# Minibinder replacements against a Lithohypha guttulata RNase III domain-containing protein

The target is an RNase III domain-containing protein from Lithohypha guttulata.

Target sequence: MGNKSKKAEPNMVSDATVEEITGYHFHDIDLMHEAITAAGMGSDGNKRLALVGDALIRLVTVDDWYPSGKSPADGQKSFTEIGTNEVLSLVGREQGVADIIVHNPCHGRSVPKTTLASSMEAIIGAVWVDSGKSLVDVRRVMQNLHILQD

Starting minibinder: SAELLAMIDELERRAEALEARYRALYKRAEGDPAAILETIRKKVRVKRNRIKLRRMRKALESGDASDEDKRRMREKLDAIRARLARLRREADQM

Backbone model:
Amino acid sequence: MGNKSKKAEPNMVSDATVEEITGYHFHDIDLMHEAITAAGMGSDGNKRLALVGDALIRLVTVDDWYPSGKSPADGQKSFTEIGTNEVLSLVGREQGVADIIVHNPCHGRSVPKTTLASSMEAIIGAVWVDSGKSLVDVRRVMQNLHILQD
Amino acid sequence: SAELLAMIDELERRAEALEARYRALYKRAEGDPAAILETIRKKVRVKRNRIKLRRMRKALESGDASDEDKRRMREKLDAIRARLARLRREADQM
Repeated sequence: MGNKSKKAEPNMVSDATVEEITGYHFHDIDLMHEAITAAGMGSDGNKRLALVGDALIRLVTVDDWYPSGKSPADGQKSFTEIGTNEVLSLVGREQGVADIIVHNPCHGRSVPKTTLASSMEAIIGAVWVDSGKSLVDVRRVMQNLHILQD
Repeated sequence: SAELLAMIDELERRAEALEARYRALYKRAEGDPAAILETIRKKVRVKRNRIKLRRMRKALESGDASDEDKRRMREKLDAIRARLARLRREADQM
């Protein structure tokens, strides 16, 4: 704590922004910070959490699809076309997530779409881990992020 | 201060109605990926304005706002009203 962080103590600002966007209060702040740290320069950053989040988004999408009675091909198209990088990067950028991501400046001035999408997945994965594997919390956060439509 | 809270209440009601409207538009956009993405974009923009309203309510309820802070807050509320009106008109065109 009390560390000489760079300038305005960005950790405190990032925490408030993530909580406002997701509606979720993190108990382990280090998980939240990991989720918004992009990979680069010999670090995997948030890629491990993103793998968890990717699996959760697929699970929730398939869980919603199953009662519909639609074909497995329709179920596969649903989450590979709409619930992927395009939607994740769109909602992340519109909600200001790109502004809080810690990323390698060598990637230029803006956060790439894939990095932003992975960070959205990582936030979902972090909620799962931090909540003690609460699918209820994960679904609510996905709704608040507009990944899952209500 | 009562006037500002009343403005926030009105704009929160407008934003809530607009979210419901974009939710209905999202359901009608099924099968059209471009329309789905645009409807999601609009829903997110409405949510961002609701977050701003919540912040202003919190600041007013704390009792710490100066007269100058309240004047700036009125300007921000007028801007939010205009943005919500624009989002309303865009919904009418969809």

All structures here are models, and every effect on binding is an estimate that no experiment has checked.

## Round 1: K47R

The binder replacement K47R is predicted to be very harmful. K47, on the binder's second helix, hydrogen-bonds to target Q95 and the backbone of I21 and N144, and rests against H146. The variant has no reliable pose. Arginine keeps the charge, so its larger, flat tip may be what fits poorly.

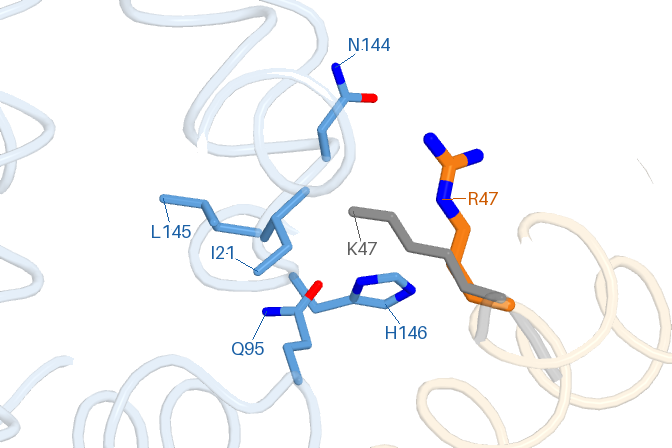
K47R overlaid on the earlier pose, with the old side chain gray, the new one orange, and target I21, Q95, N144 and H146 blue. Here and below, any dashes link polar atoms that lie close in one sampled model; the discussion ignores those that don't recur across predictions.

## Round 2: L37I and K47R

With L37I and K47R, the design is predicted to bind far worse. Binder L37, early in the second helix, lies against target E86, V87 and L90. Isoleucine keeps that position hydrophobic but does not rescue the arginine variant, whose placement remains uncertain.

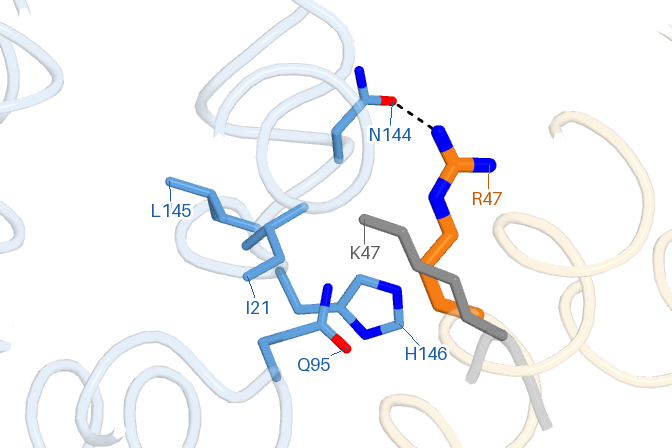
K47R with target I21, Q95, N144 and H146.

## Round 3: L37F and R45Y

The predicted effect of L37F with R45Y is negative. An aromatic ring replaces the leucine facing target V87 and L90, while tyrosine cannot reproduce binder R45's salt bridge to target E94. Either crowding or lost charge could matter, and there is no dependable pose to distinguish them.

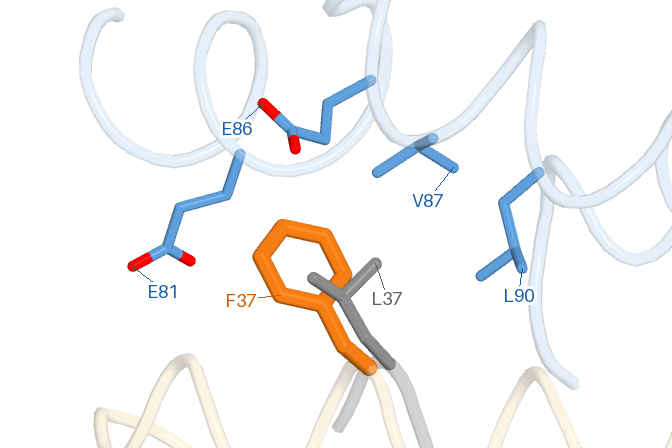
L37F with target E81, E86, V87 and L90.

## Round 4: L37Y and R55K

L37Y and R55K together are predicted to be severely damaging. Tyrosine brings bulk and a hydroxyl to the largely nonpolar contact at binder position 37. Lysine shortens the side chain at 55, where arginine forms a salt bridge with target E20. The variant docks ambiguously, and neither change can be singled out.

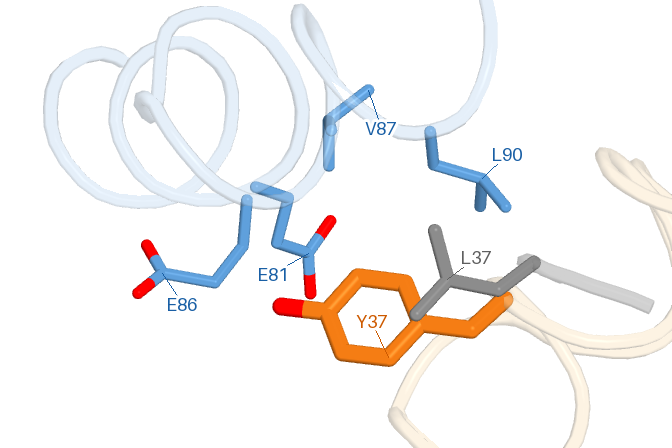
L37Y with target E81, E86, V87 and L90.

## Round 5: R23K and I40M

The R23K and I40M variant is predicted to bind much worse. Both original residues meet the target's C-terminal end: R23, on the binder's first helix, pairs with D150, and binder I40 touches Q149. Although charge and hydrophobicity are conserved, no convincing pose emerges, suggesting that shape matters at one or both sites.

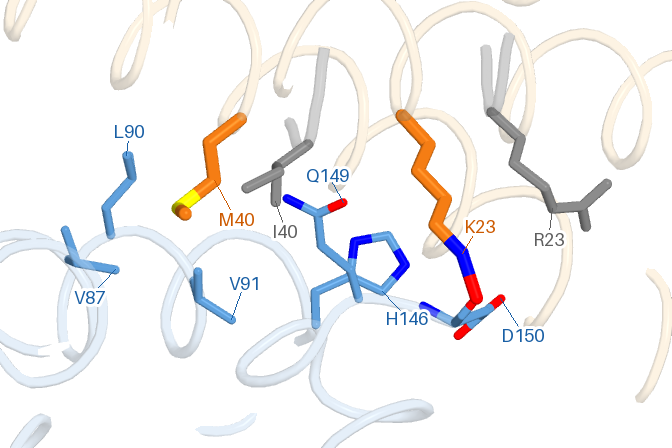
I40M and R23K with target V87, L90, V91, H146, Q149 and D150.

## Round 6: I40H and K47Q

For I40H with K47Q, the predicted effect is strongly negative. Histidine puts a polar ring where binder I40 touches target Q149, and glutamine offers a neutral amide to the target backbone at I21 and N144. The complex is too uncertain to show which replacement is responsible.

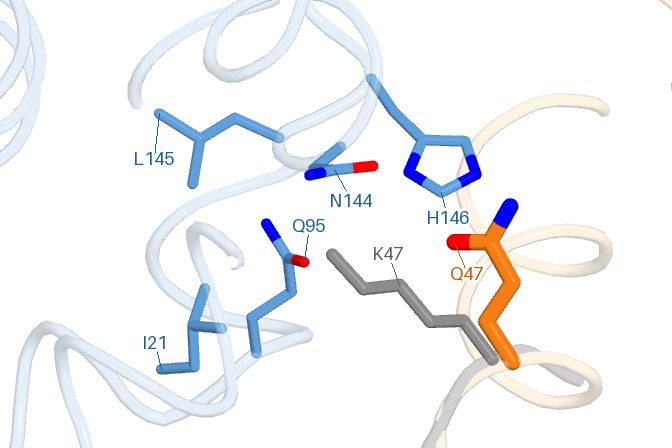
K47Q overlaid on the earlier pose, with target I21, Q95, N144 and H146.

## Round 7: I40L and R45L

Combining I40L with R45L is predicted to be very harmful. One leucine shifts the side-chain branch beside target Q149, and the other removes the charge that pairs with target E94. Losing that salt bridge is a plausible cost, though the variant cannot be placed reliably.

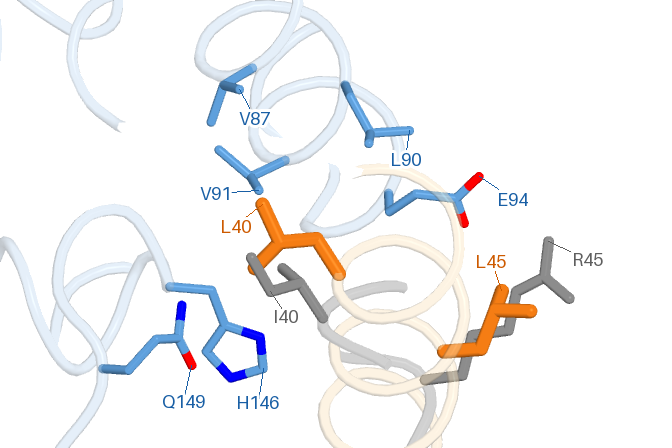
I40L and R45L with target V87, E94, H146 and Q149.

## Round 8: R23M and R41W

R23M plus R41W is predicted to bind far worse, leaving the starting design as the incumbent. Binder R41 lies along target L90 and forms a salt bridge with E94, as binder R23 does with target D150. Neither new side chain can pair with an acid this way, which may explain the lack of a settled pose.

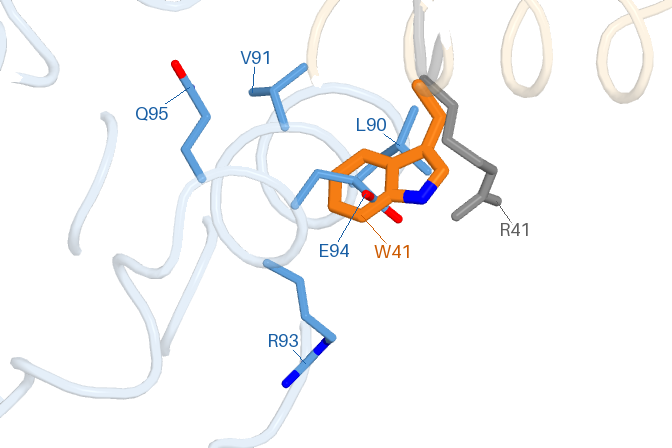
R41W overlaid on the earlier pose, with target L90, V91, R93, E94 and Q95.

## Round 9: K43Q

K43Q is predicted to be helpful, and the variant becomes the incumbent. On the binder's second helix, glutamine keeps lysine's packing against target H146 and its hydrogen bond to Q149, so these contacts appear not to need a charge. Binder V44 loses contact with target V91. The contacts do not explain the gain.

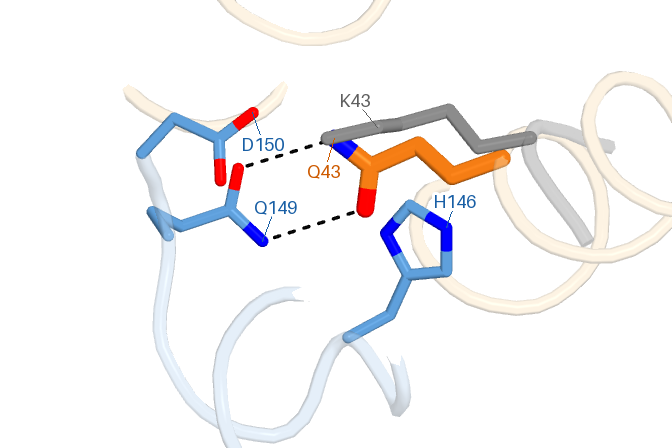
K43Q with target H146, Q149 and D150.

## Round 10: P33Y and K47I

Adding P33Y and K47I is predicted to be highly damaging. Binder P33 has no consistent target contact, whereas the incumbent's K47 touches target I21 and hydrogen-bonds to the backbone of I21 and N144. Isoleucine's side chain cannot make those bonds, but removing the proline could also contribute to the uncertain docking.

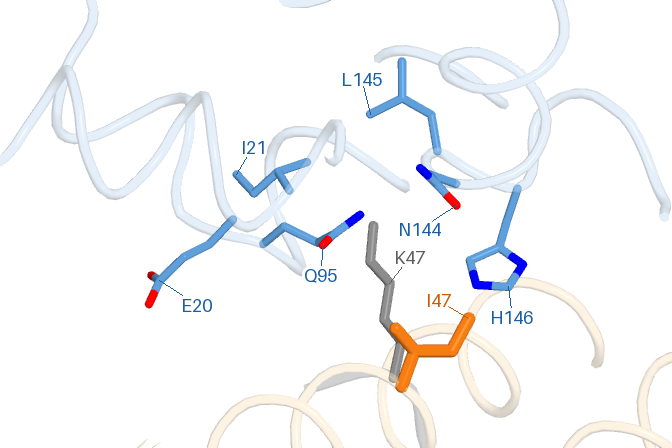
K47I overlaid on the earlier pose, with target I21, Q95, N144 and H146.

## Round 11: R45N and K47V

R45N with K47V has a strongly negative predicted effect. Asparagine gives up the charge facing target E94, and valine has neither the reach nor the donor group for the target backbone at I21 and N144. Both losses may count, as no trustworthy pose remains.

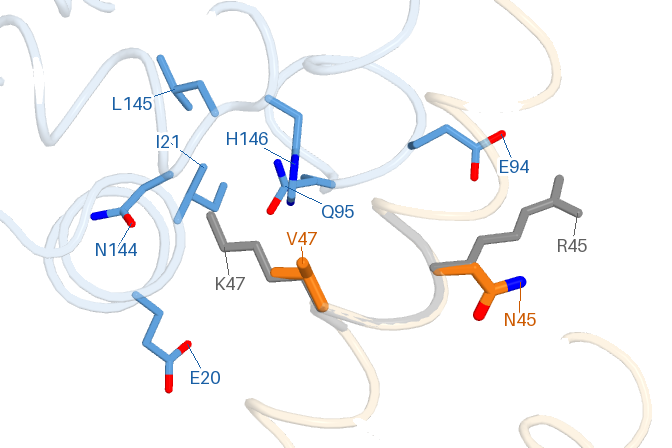
K47V and R45N overlaid on the earlier pose, with target I21, E94, Q95 and N144.

## Round 12: L37V

With L37V alone, the design is predicted to bind worse. Leucine sits against target E86, V87 and L90, while valine only grazes the latter two. Binder I51 also loses contact with target E20. The shorter side chain probably leaves the hydrophobic patch underfilled.

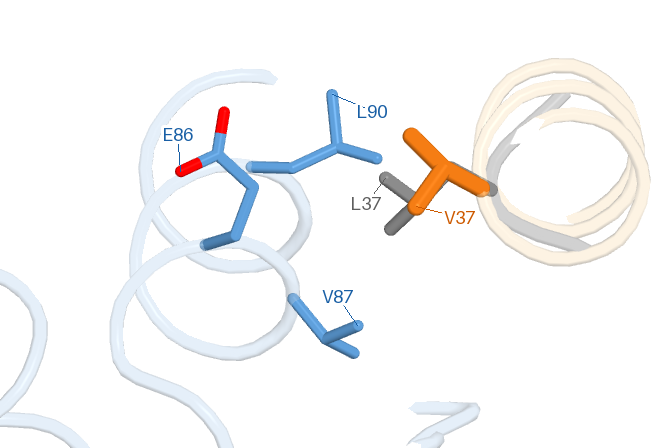
L37V with target E86, V87 and L90.

## Round 13: R55Q

R55Q is predicted to be harmful. The salt bridge to target E20 disappears, and glutamine finds no lasting contact in its place. This isolated replacement suggests that the charge pair is useful even at the edge of the interface.

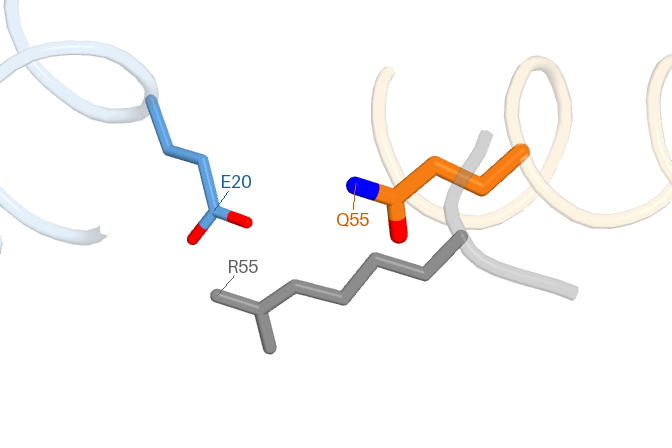
R55Q with target E20.

## Round 14: R41M and R55M

The design carrying R41M and R55M is predicted to bind much worse. Methionine is long and flexible, but cannot replace the arginines' salt bridges to target E94 and E20. The variant has no clear placement, consistent with a need for charge at one or both positions.

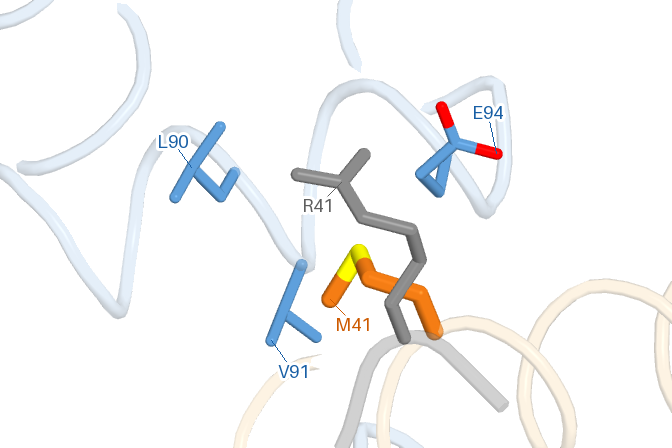
R41M with target L90, V91 and E94.

## Round 15: Y26F

Y26F is predicted to be severely damaging. On the binder's first helix, either ring rests against target Q149, and binder R45 even gains packing against target E94. Only a hydroxyl is removed, and the contacts do not account for so large an effect.

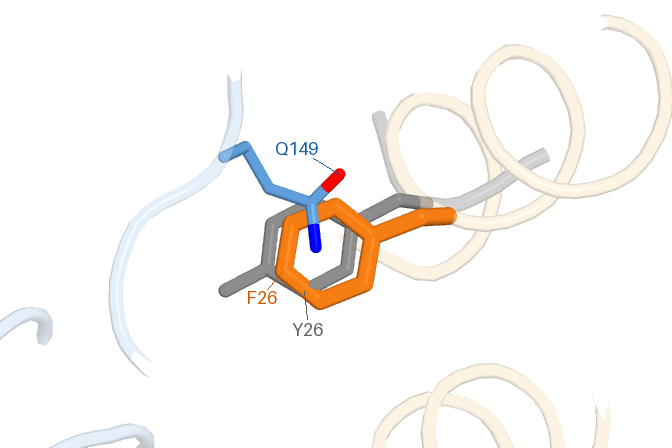
Y26F with target Q149.

## Round 16: E30L and K47Q

E30L with K47Q is predicted to be advantageous, and both join K43Q in the incumbent. In the binder's loop, position 30 trades a salt bridge with target K70 for a glancing contact with E81. Binder Q47 keeps the bonds to the target backbone at I21 and N144, adds hydrogen bonds to Q95 and H146, and shifts its packing from I21 to H146. Binder V44 regains target V91.

An amide both donates and accepts hydrogen bonds, which may suit this polar site. Still, neither replacement is isolated, and K47Q fares very poorly in round 6, alongside I40H and without K43Q.

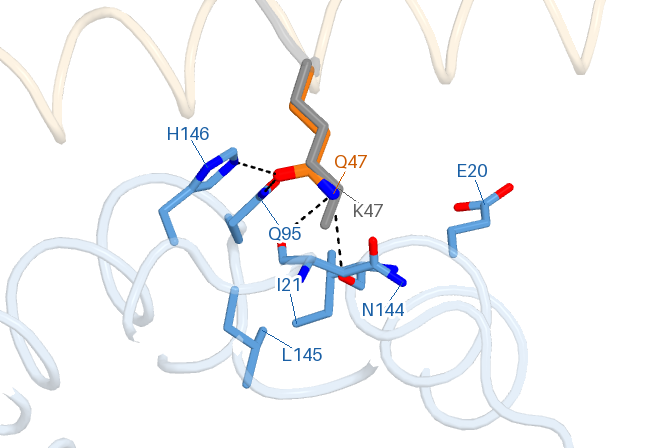
K47Q with target I21, Q95, N144 and H146.

## Round 17: R48N

The predicted effect of R48N is strongly negative. Binder R48 hydrogen-bonds to the backbone of target E94. Asparagine is also a donor but is probably too short to span the gap, and the variant's pose is unresolved.

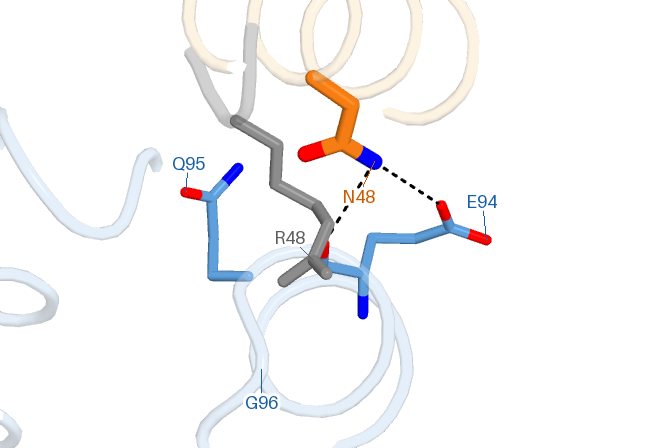
R48N with target E94, Q95 and G96.

## Round 18: L30T and I51R

Together, L30T and I51R are predicted to be harmful. Threonine, like leucine, just brushes target E81. Arginine keeps isoleucine's contacts with target E20 and I21 and adds a hydrogen bond to Q95. However, binder Q47 loses its bond to target I21, and binder V44 loses target V91. These losses may outweigh the new bond.

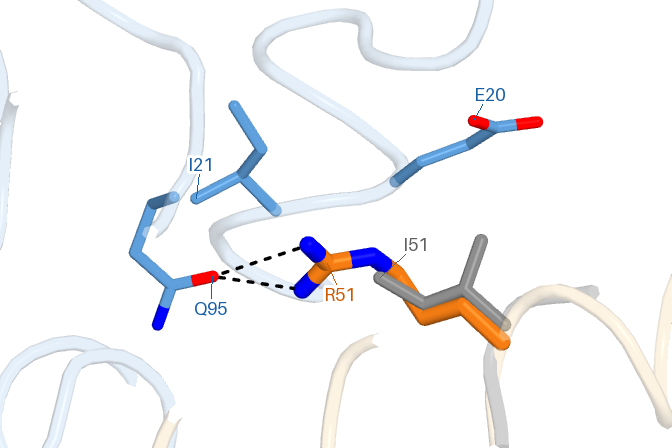
I51R with target E20, I21 and Q95.

## The design with E30L, K43Q and K47Q

The round 16 incumbent is the best overall. It has a confidently modeled interface and is predicted to bind far better than the start.

Final sequence: SAELLAMIDELERRAEALEARYRALYKRALGDPAAILETIRKQVRVQRNRIKLRRMRKALESGDASDEDKRRMREKLDAIRARLARLRREADQM

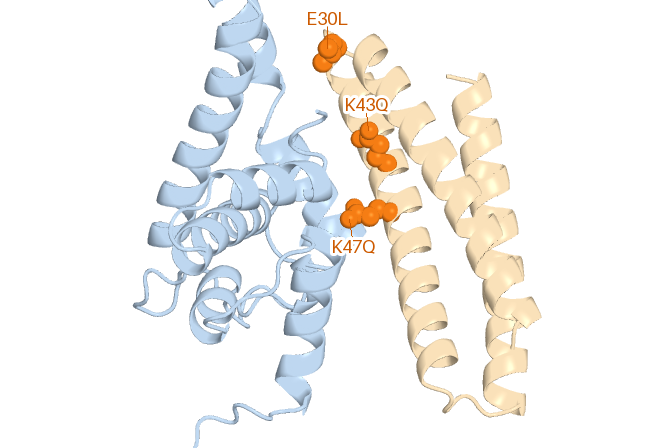
The final complex, with the target pale blue, the binder pale orange, and the E30L, K43Q and K47Q side chains as orange spheres.

## What this target wants from a binder

The predictions favor an interface carried mainly by the binder's second helix. Its aliphatic L37, I40 and V44 cover target V87, L90 and V91, while binder I51 meets target E20 and I21. Leucine is preferred over valine at 37. Aromatics there, and all replacements tried at 40, fare poorly, though only in paired changes.

Arginine is favored at binder positions 41 and 45 for salt bridges to target E94, at 55 for target E20, and at 48 to reach the E94 backbone. Single replacements support only 48 and 55. Near target H146, the models favor long polar side chains: glutamine at binder 43 and, in combination with L30, at 47. The predictions argue against arginine or branched hydrophobic residues at 47, against neutralizing the second helix's interface arginines, and against removing the hydroxyl of binder Y26.